# Fitting a nanobody to a bacterial PARP-type domain

How does a binder grip a surface that mixes greasy side chains, charges and exposed backbone? Covering hydrophobic groups is favorable, but any polar group stripped of water needs a new partner. That was the problem posed by the strands, helices and loops of this site on a PARP-type domain-containing protein from Bacteria candidate phyla.

Target sequence: MDEHTLREKARSVLHNGKLPNRRPDRTWGGPGVGAACAICDLPVARDQMEFEIQFVRDGDSPGLDKYHVHIRCFAAWELERKRDEH

Starting nanobody: QVQLQESGGGLVQAGGSLRLSCTTSGFISDNSVSSWFRQAPGEEREFVGAINRRINFTDYADSVKGRFTISRDNAKNTFYLQMNSLKTEDTAVYYCAAYVYPRGSLNTLDLYWGQGTQVTVSS

Backbone model:
Amino acid sequence: MDEHTLREKARSVLHNGKLPNRRPDRTWGGPGVGAACAICDLPVARDQMEFEIQFVRDGDSPGLDKYHVHIRCFAAWELERKRDEH
Amino acid sequence: QVQLQESGGGLVQAGGSLRLSCTTSGFISDNSVSSWFRQAPGEEREFVGAINRRINFTDYADSVKGRFTISRDNAKNTFYLQMNSLKTEDTAVYYCAAYVYPRGSLNTLDLYWGQGTQVTVSS
């Protein structure tokens, strides 16, 4: 996937509510486990590195929402999110 | 608080080698991920590779696998990009980056960038 397409996907994820529009509450890095990347929808392969990112949900249904992302994809999403701070 | 500084960029002939360094200052947790990106003129910043500090696991872009190696020296707060068999296509500004917890943060992980160092590969 080229970088321009990745930036478009990151913008889409940022605006459509698939991920909260804020920094993750917790983040782990490690080898991929084959889970689909929340940003690009492609698997994070076992020879790639992932972040597992977590967002705390409060209110009536407390818990953690967990997502897997490529390091590359997370960087693109962070760059787009910072651009949109207004 | 966290600052990153690249060094070691320059002009090199195709087929040559360079070693880039990234020195970090400020607090860095064991969970941080150290990475390299590059940006050629007119292009978006692209992933080169990353290393997980805790488990010493590496991940590289396909375009650099087998030619580039990331390593680290935790005692010096420094990580490296060894670039071998350089091609003209590797010409770019190289940025180091780190995902770290700033001092005083309980849960927030921030992405910090260096200012970049130019690598120019001539034919």

All structures and binding outcomes here were computed, not measured. Numbering runs sequentially along each chain, without an antibody scheme.

At the start, the nanobody's CDR loops lay mainly over the strands, while its framework met the helices. A script chose the changes, and each mutant was built from and compared with the best design so far, called the reference.

## Y99F

In the Y99F mutant, predicted recognition of the target improved over the starting design. In CDR3, Tyr99 had touched target Phe51 and Phe74 and hydrogen-bonded to the Ala75 backbone. Phenylalanine gave up that bond but kept the aromatic neighbors and settled against Ile71 and Ala75, suggesting that this hydrophobic patch suited a ring without a hydroxyl. Y99F was kept.

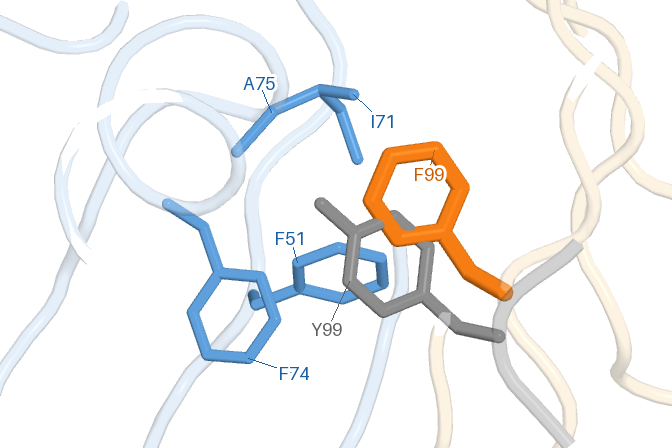
Y99F, with the old side chain in gray, the new in orange, and target Phe51, Ile71, Phe74 and Ala75 in blue. Dashes in these pictures mark polar contacts in a single prediction; a bond that most other predictions lack is treated as absent in the text.

## N107Y+L109P

Modeled next was N107Y+L109P, which appeared to impair binding. In CDR3, position 107 only grazed the target either way. Pro109 gained a backbone hydrogen bond to target Arg23 but lost leucine's contacts with Phe51 and Phe74, plausibly the greater cost.

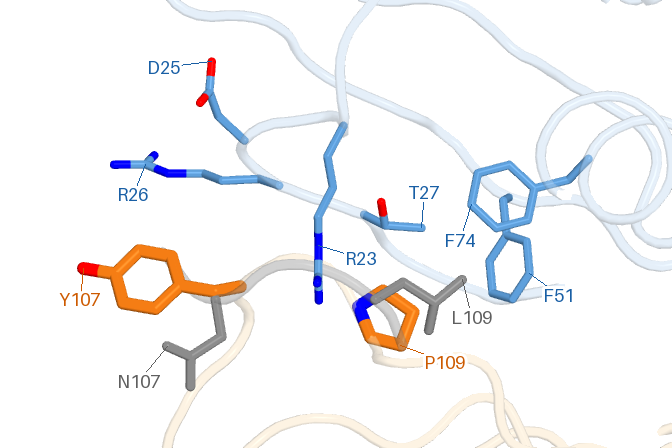
N107Y+L109P beside target Arg23, Thr27, Phe51 and Phe74.

## V33G+F57H

The bottom line on V33G+F57H was far poorer predicted binding. Val33 in CDR1 had covered target Met49 and Phe51, while Phe57 in CDR2 lay against Pro31 and Asp47 through Met49. Losing hydrophobic surface may have hurt, but the mutant could not be placed reliably, leaving its contacts unknown.

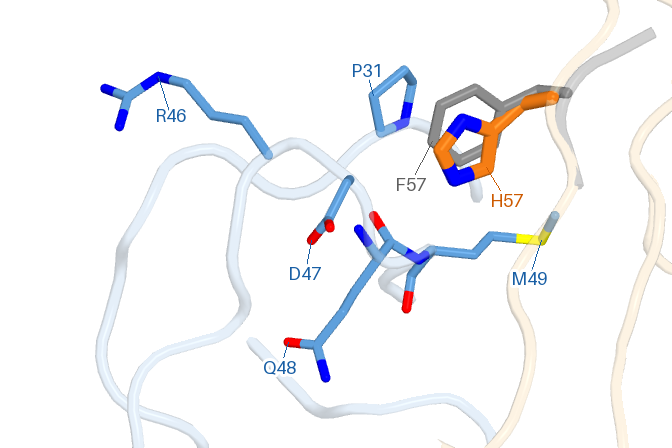
F57H, laid onto the reference pose, near target Pro31, Asp47, Gln48 and Met49.

## F57M+Y101W

Predicted binding after F57M+Y101W was better than that of the reference. Met57 preserved phenylalanine's contacts. In CDR3, Trp101 hydrogen-bonded to the backbone of target Thr27, where tyrosine had used Gly29, and spread across Thr27, Trp28, Gly29 and Phe51. The broader ring may explain the gain, though neither change was tried alone. Both were carried forward.

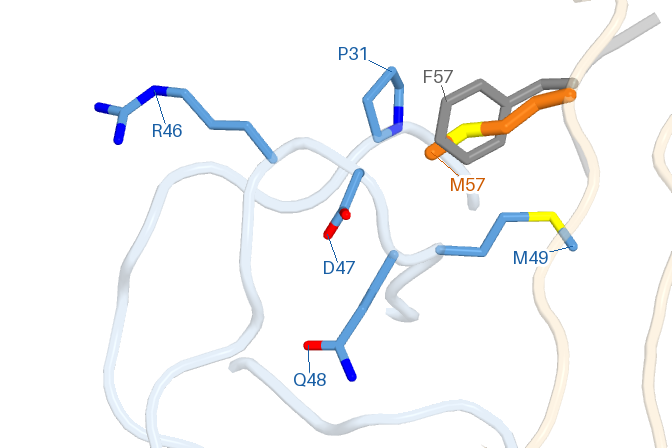
F57M against target Pro31, Asp47, Gln48 and Met49.

## W101S+D110W

In the W101S+D110W mutant, computed recognition was poorer than in the reference. Little Ser101 held no lasting contact, giving up tryptophan's packing and hydrogen bond. Further along CDR3, Trp110 leaned on target Arg23 in place of aspartate's salt bridge. Either change could have contributed.

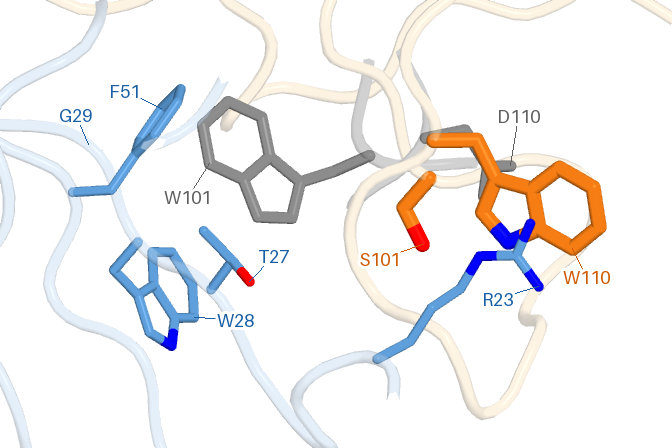
W101S+D110W with target Arg23, Thr27, Trp28 and Phe51.

## W101L

Modeled alone, W101L appeared to weaken binding. Leucine scarcely reached target Thr27, and its side chain cannot donate a hydrogen bond. Hydrophobicity was apparently not enough here without tryptophan's flat ring and NH group.

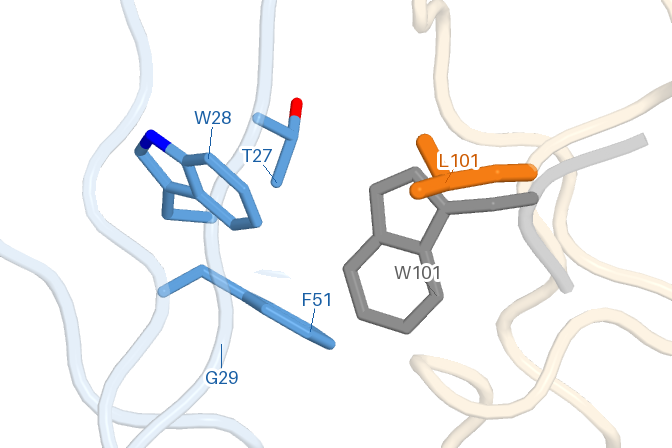
W101L beside target Thr27, Trp28, Gly29 and Phe51.

## D59H+L111N

For D59H+L111N, the prediction was much poorer binding. In CDR2, His59 still touched target Gln48 but lost aspartate's packing and backbone hydrogen bond with Met49. In CDR3, Asn111 exchanged leucine's packing against target Glu78 for a hydrogen bond, which apparently could not offset the losses.

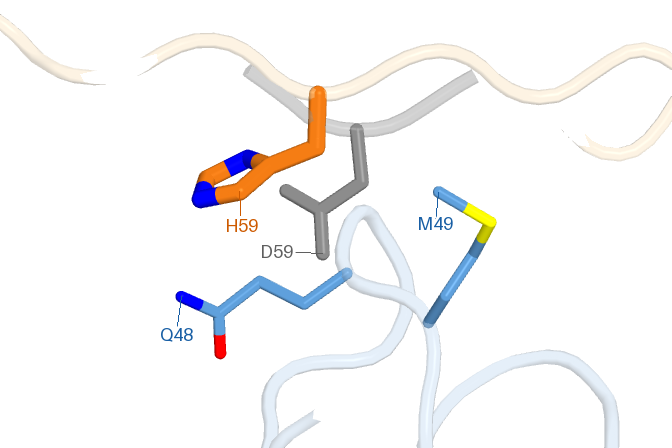
D59H next to target Gln48 and Met49.

## D59L+L111G

Binding after D59L+L111G was predicted to be far worse than that of the reference. No trustworthy pose emerged. Leucine's side chain cannot reproduce the bond from binder Asp59 to target Met49, and glycine has no side chain to rest on target Glu78, so both changes were suspects.

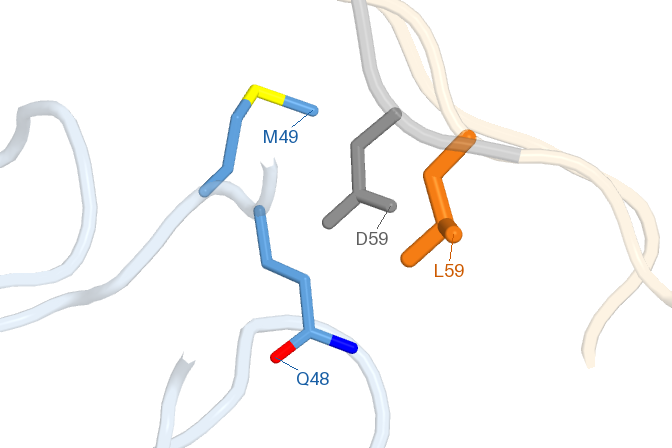
D59L with target Gln48 and Met49.

## L109V+D110Y

In the L109V+D110Y mutant, modeled recognition improved over the reference. Val109 stayed against target Thr27 and Phe74 but lost the Phe51 contact and a backbone hydrogen bond to Arg23. Tyr110 replaced the salt bridge to target Arg23 with packing. Aromatic rings often pair well with arginine, though these contacts did not clearly explain the gain. This became the reference.

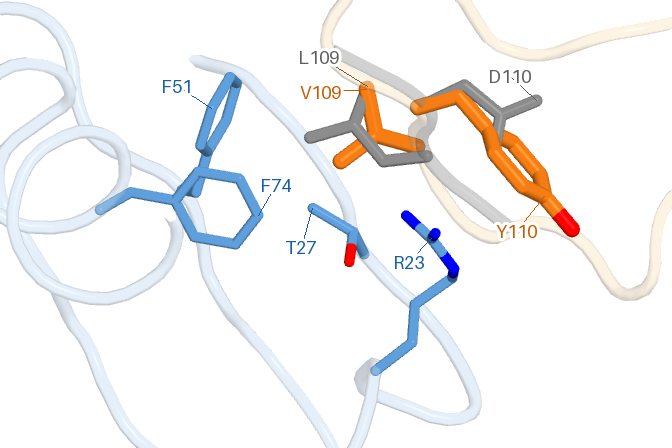
L109V+D110Y among target Arg23, Thr27, Phe51 and Phe74.

## W101H+T108H

The next model, W101H+T108H, appeared to bind less well. His101 still met target Thr27, but without the backbone hydrogen bond or the reach to Trp28 and Phe51. In CDR3, His108 touched target Arg23 as threonine had, making the smaller ring at 101 the likelier cause.

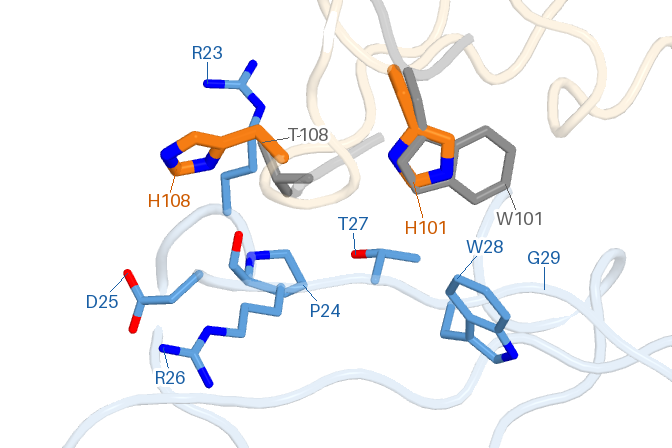
W101H+T108H along target Arg23 through Gly29.

## A50W+M57Y

The verdict on A50W+M57Y was far weaker predicted binding. Both CDR2 residues found new partners: Trp50 reached target Ile71, and Tyr57 hydrogen-bonded to the target's Arg46 backbone while leaving Pro31. However, binder Asp59 lost its Gln48 contact and its bond to the Met49 backbone. The added bulk may have dislodged it.

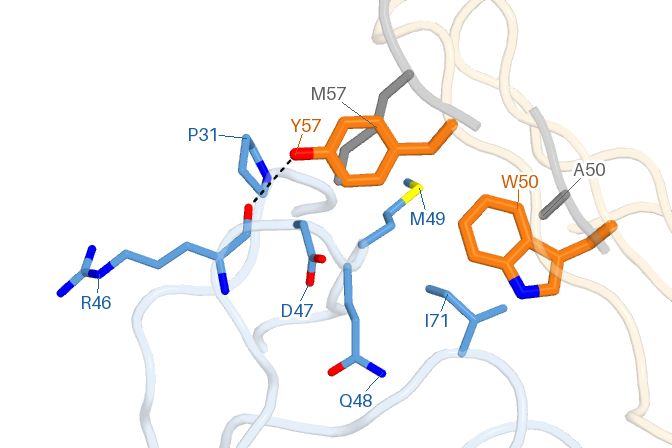
A50W+M57Y with target Pro31, Arg46, Met49 and Ile71.

## I51W+W101D

Computed binding after I51W+W101D was worse than that of the reference. Binder position 51, in CDR2, merely brushed target Met49 before and after. Asp101 made no persistent contact, so the loss of Trp101 again offered the simplest explanation.

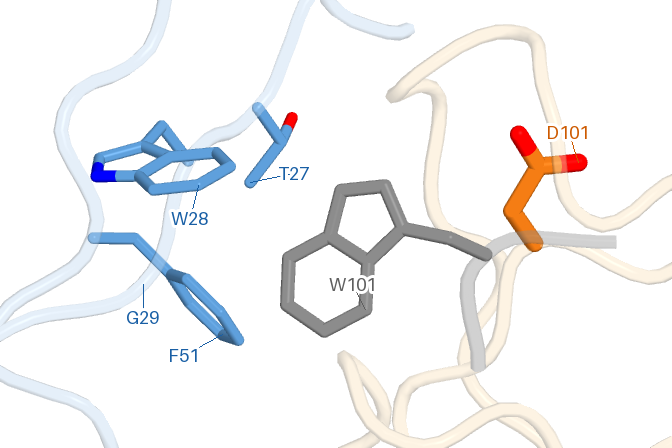
W101D near target Thr27, Trp28, Gly29 and Phe51.

## V33I+N52R

In the V33I+N52R mutant, recognition was predicted to improve. Val33 had by now been touching only target Phe51, and the slightly larger isoleucine reached Met49 too. In CDR2, Asn52 had hardly met the target, whereas the longer arginine hydrogen-bonded to its Gly29 backbone. Extra reach may have helped at either position, and both changes were kept.

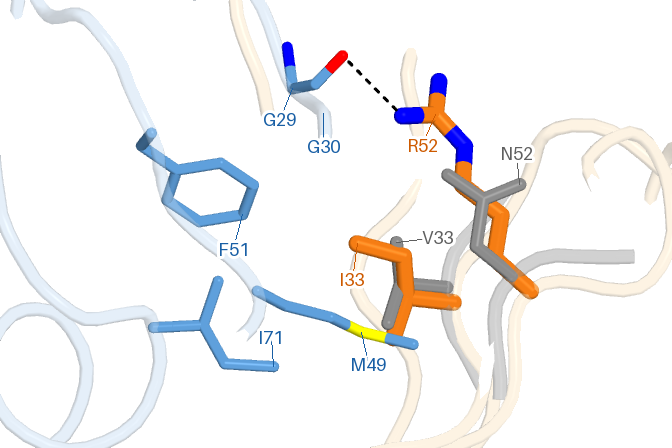
V33I+N52R beside target Gly29, Met49 and Phe51.

## A50V

When A50V was modeled, it appeared to impair binding. Valine touched target Met49 just as alanine had, but binder Asp59 lost its packing against Met49, and framework Phe47 lost contact with target Ile71. Even modest bulk here seemed to disturb the neighbors.

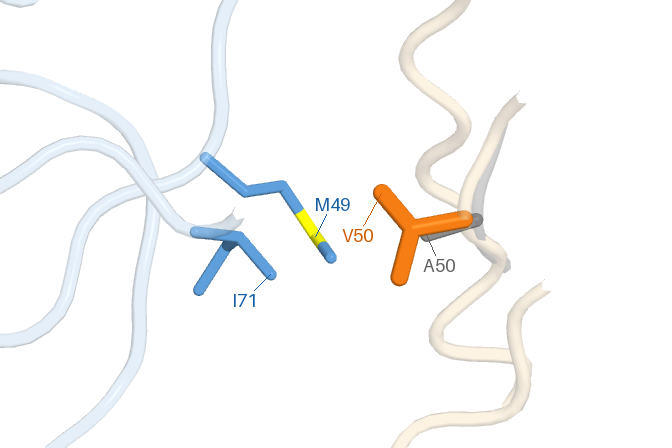
A50V with target Met49 and Ile71.

## I51E+T58N

The bottom line on I51E+T58N was essentially unaffected predicted binding. Both CDR2 positions stayed at the fringe, skimming target Met49 and, for position 58, Asp47, which probably explained their tolerance. The reference stayed as it was.

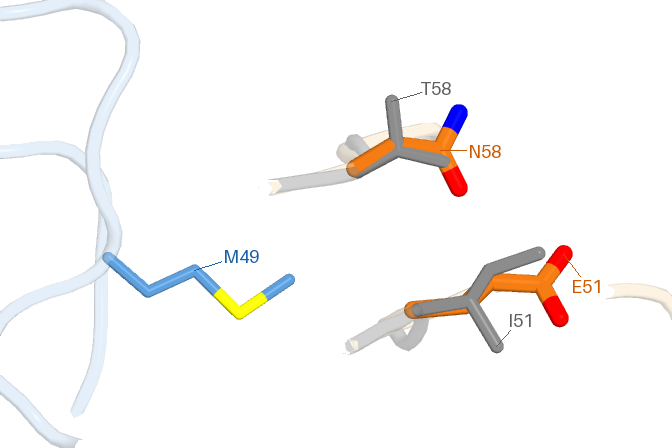
I51E+T58N near target Met49.

## N107S

Predicted binding after N107S was about on par with the reference. Both residues bonded to target Thr27 backbone to backbone, an interaction that does not directly involve the side chain. The change was not adopted.

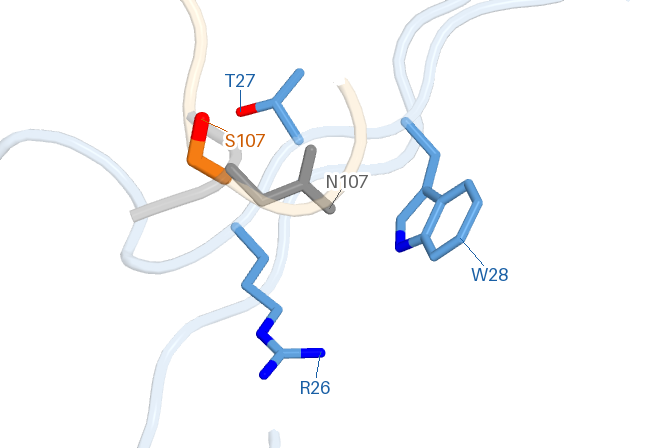
N107S alongside target Arg26, Thr27 and Trp28.

## The resulting design and its lessons

The best design overall was V33I+N52R+F57M+Y99F+Y101W+L109V+D110Y. It was predicted to bind far better than the start, with a confidently modeled interface.

Final sequence: QVQLQESGGGLVQAGGSLRLSCTTSGFISDNSISSWFRQAPGEEREFVGAIRRRINMTDYADSVKGRFTISRDNAKNTFYLQMNSLKTEDTAVYYCAAFVWPRGSLNTVYLYWGQGTQVTVSS

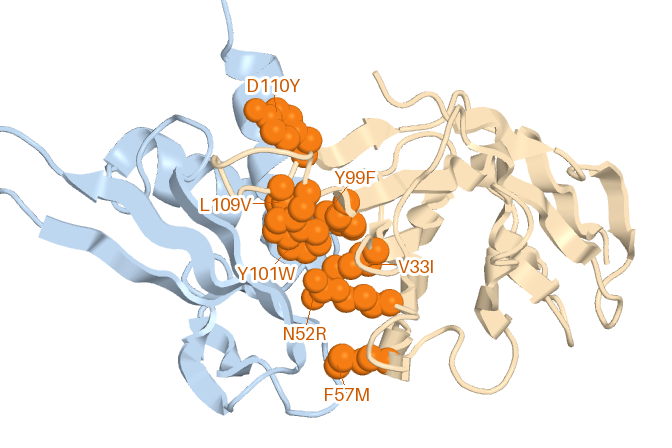
The final complex, with the target in pale blue, the binder in pale orange and the changed side chains as orange spheres.

The predictions favored hydrophobic cover for target Met49, Phe51, Ile71 and Phe74, supplied by binder Ile33, Met57, Phe99 and Val109. Around it, they favored hydrogen bonds to the target's backbone: from Trp101 to Thr27, Asp59 to Met49 and Arg52 to Gly29. Binder Tyr110 lay against target Arg23, while framework Phe37, Phe47 and Trp113 covered the helices and Glu44 paired with target Arg7.

Single changes supported phenylalanine at 99, tryptophan at 101 and alanine at 50. The other loop preferences were inferred from pairs, and the framework was never varied. The predictions argued against enlarging Ala50 or shrinking Trp101 and, less directly, against glycine at 33, proline at 109, or replacing Asp59 and Leu111 together. Above all, they favored snug packing that left the bonds to the target's backbone intact.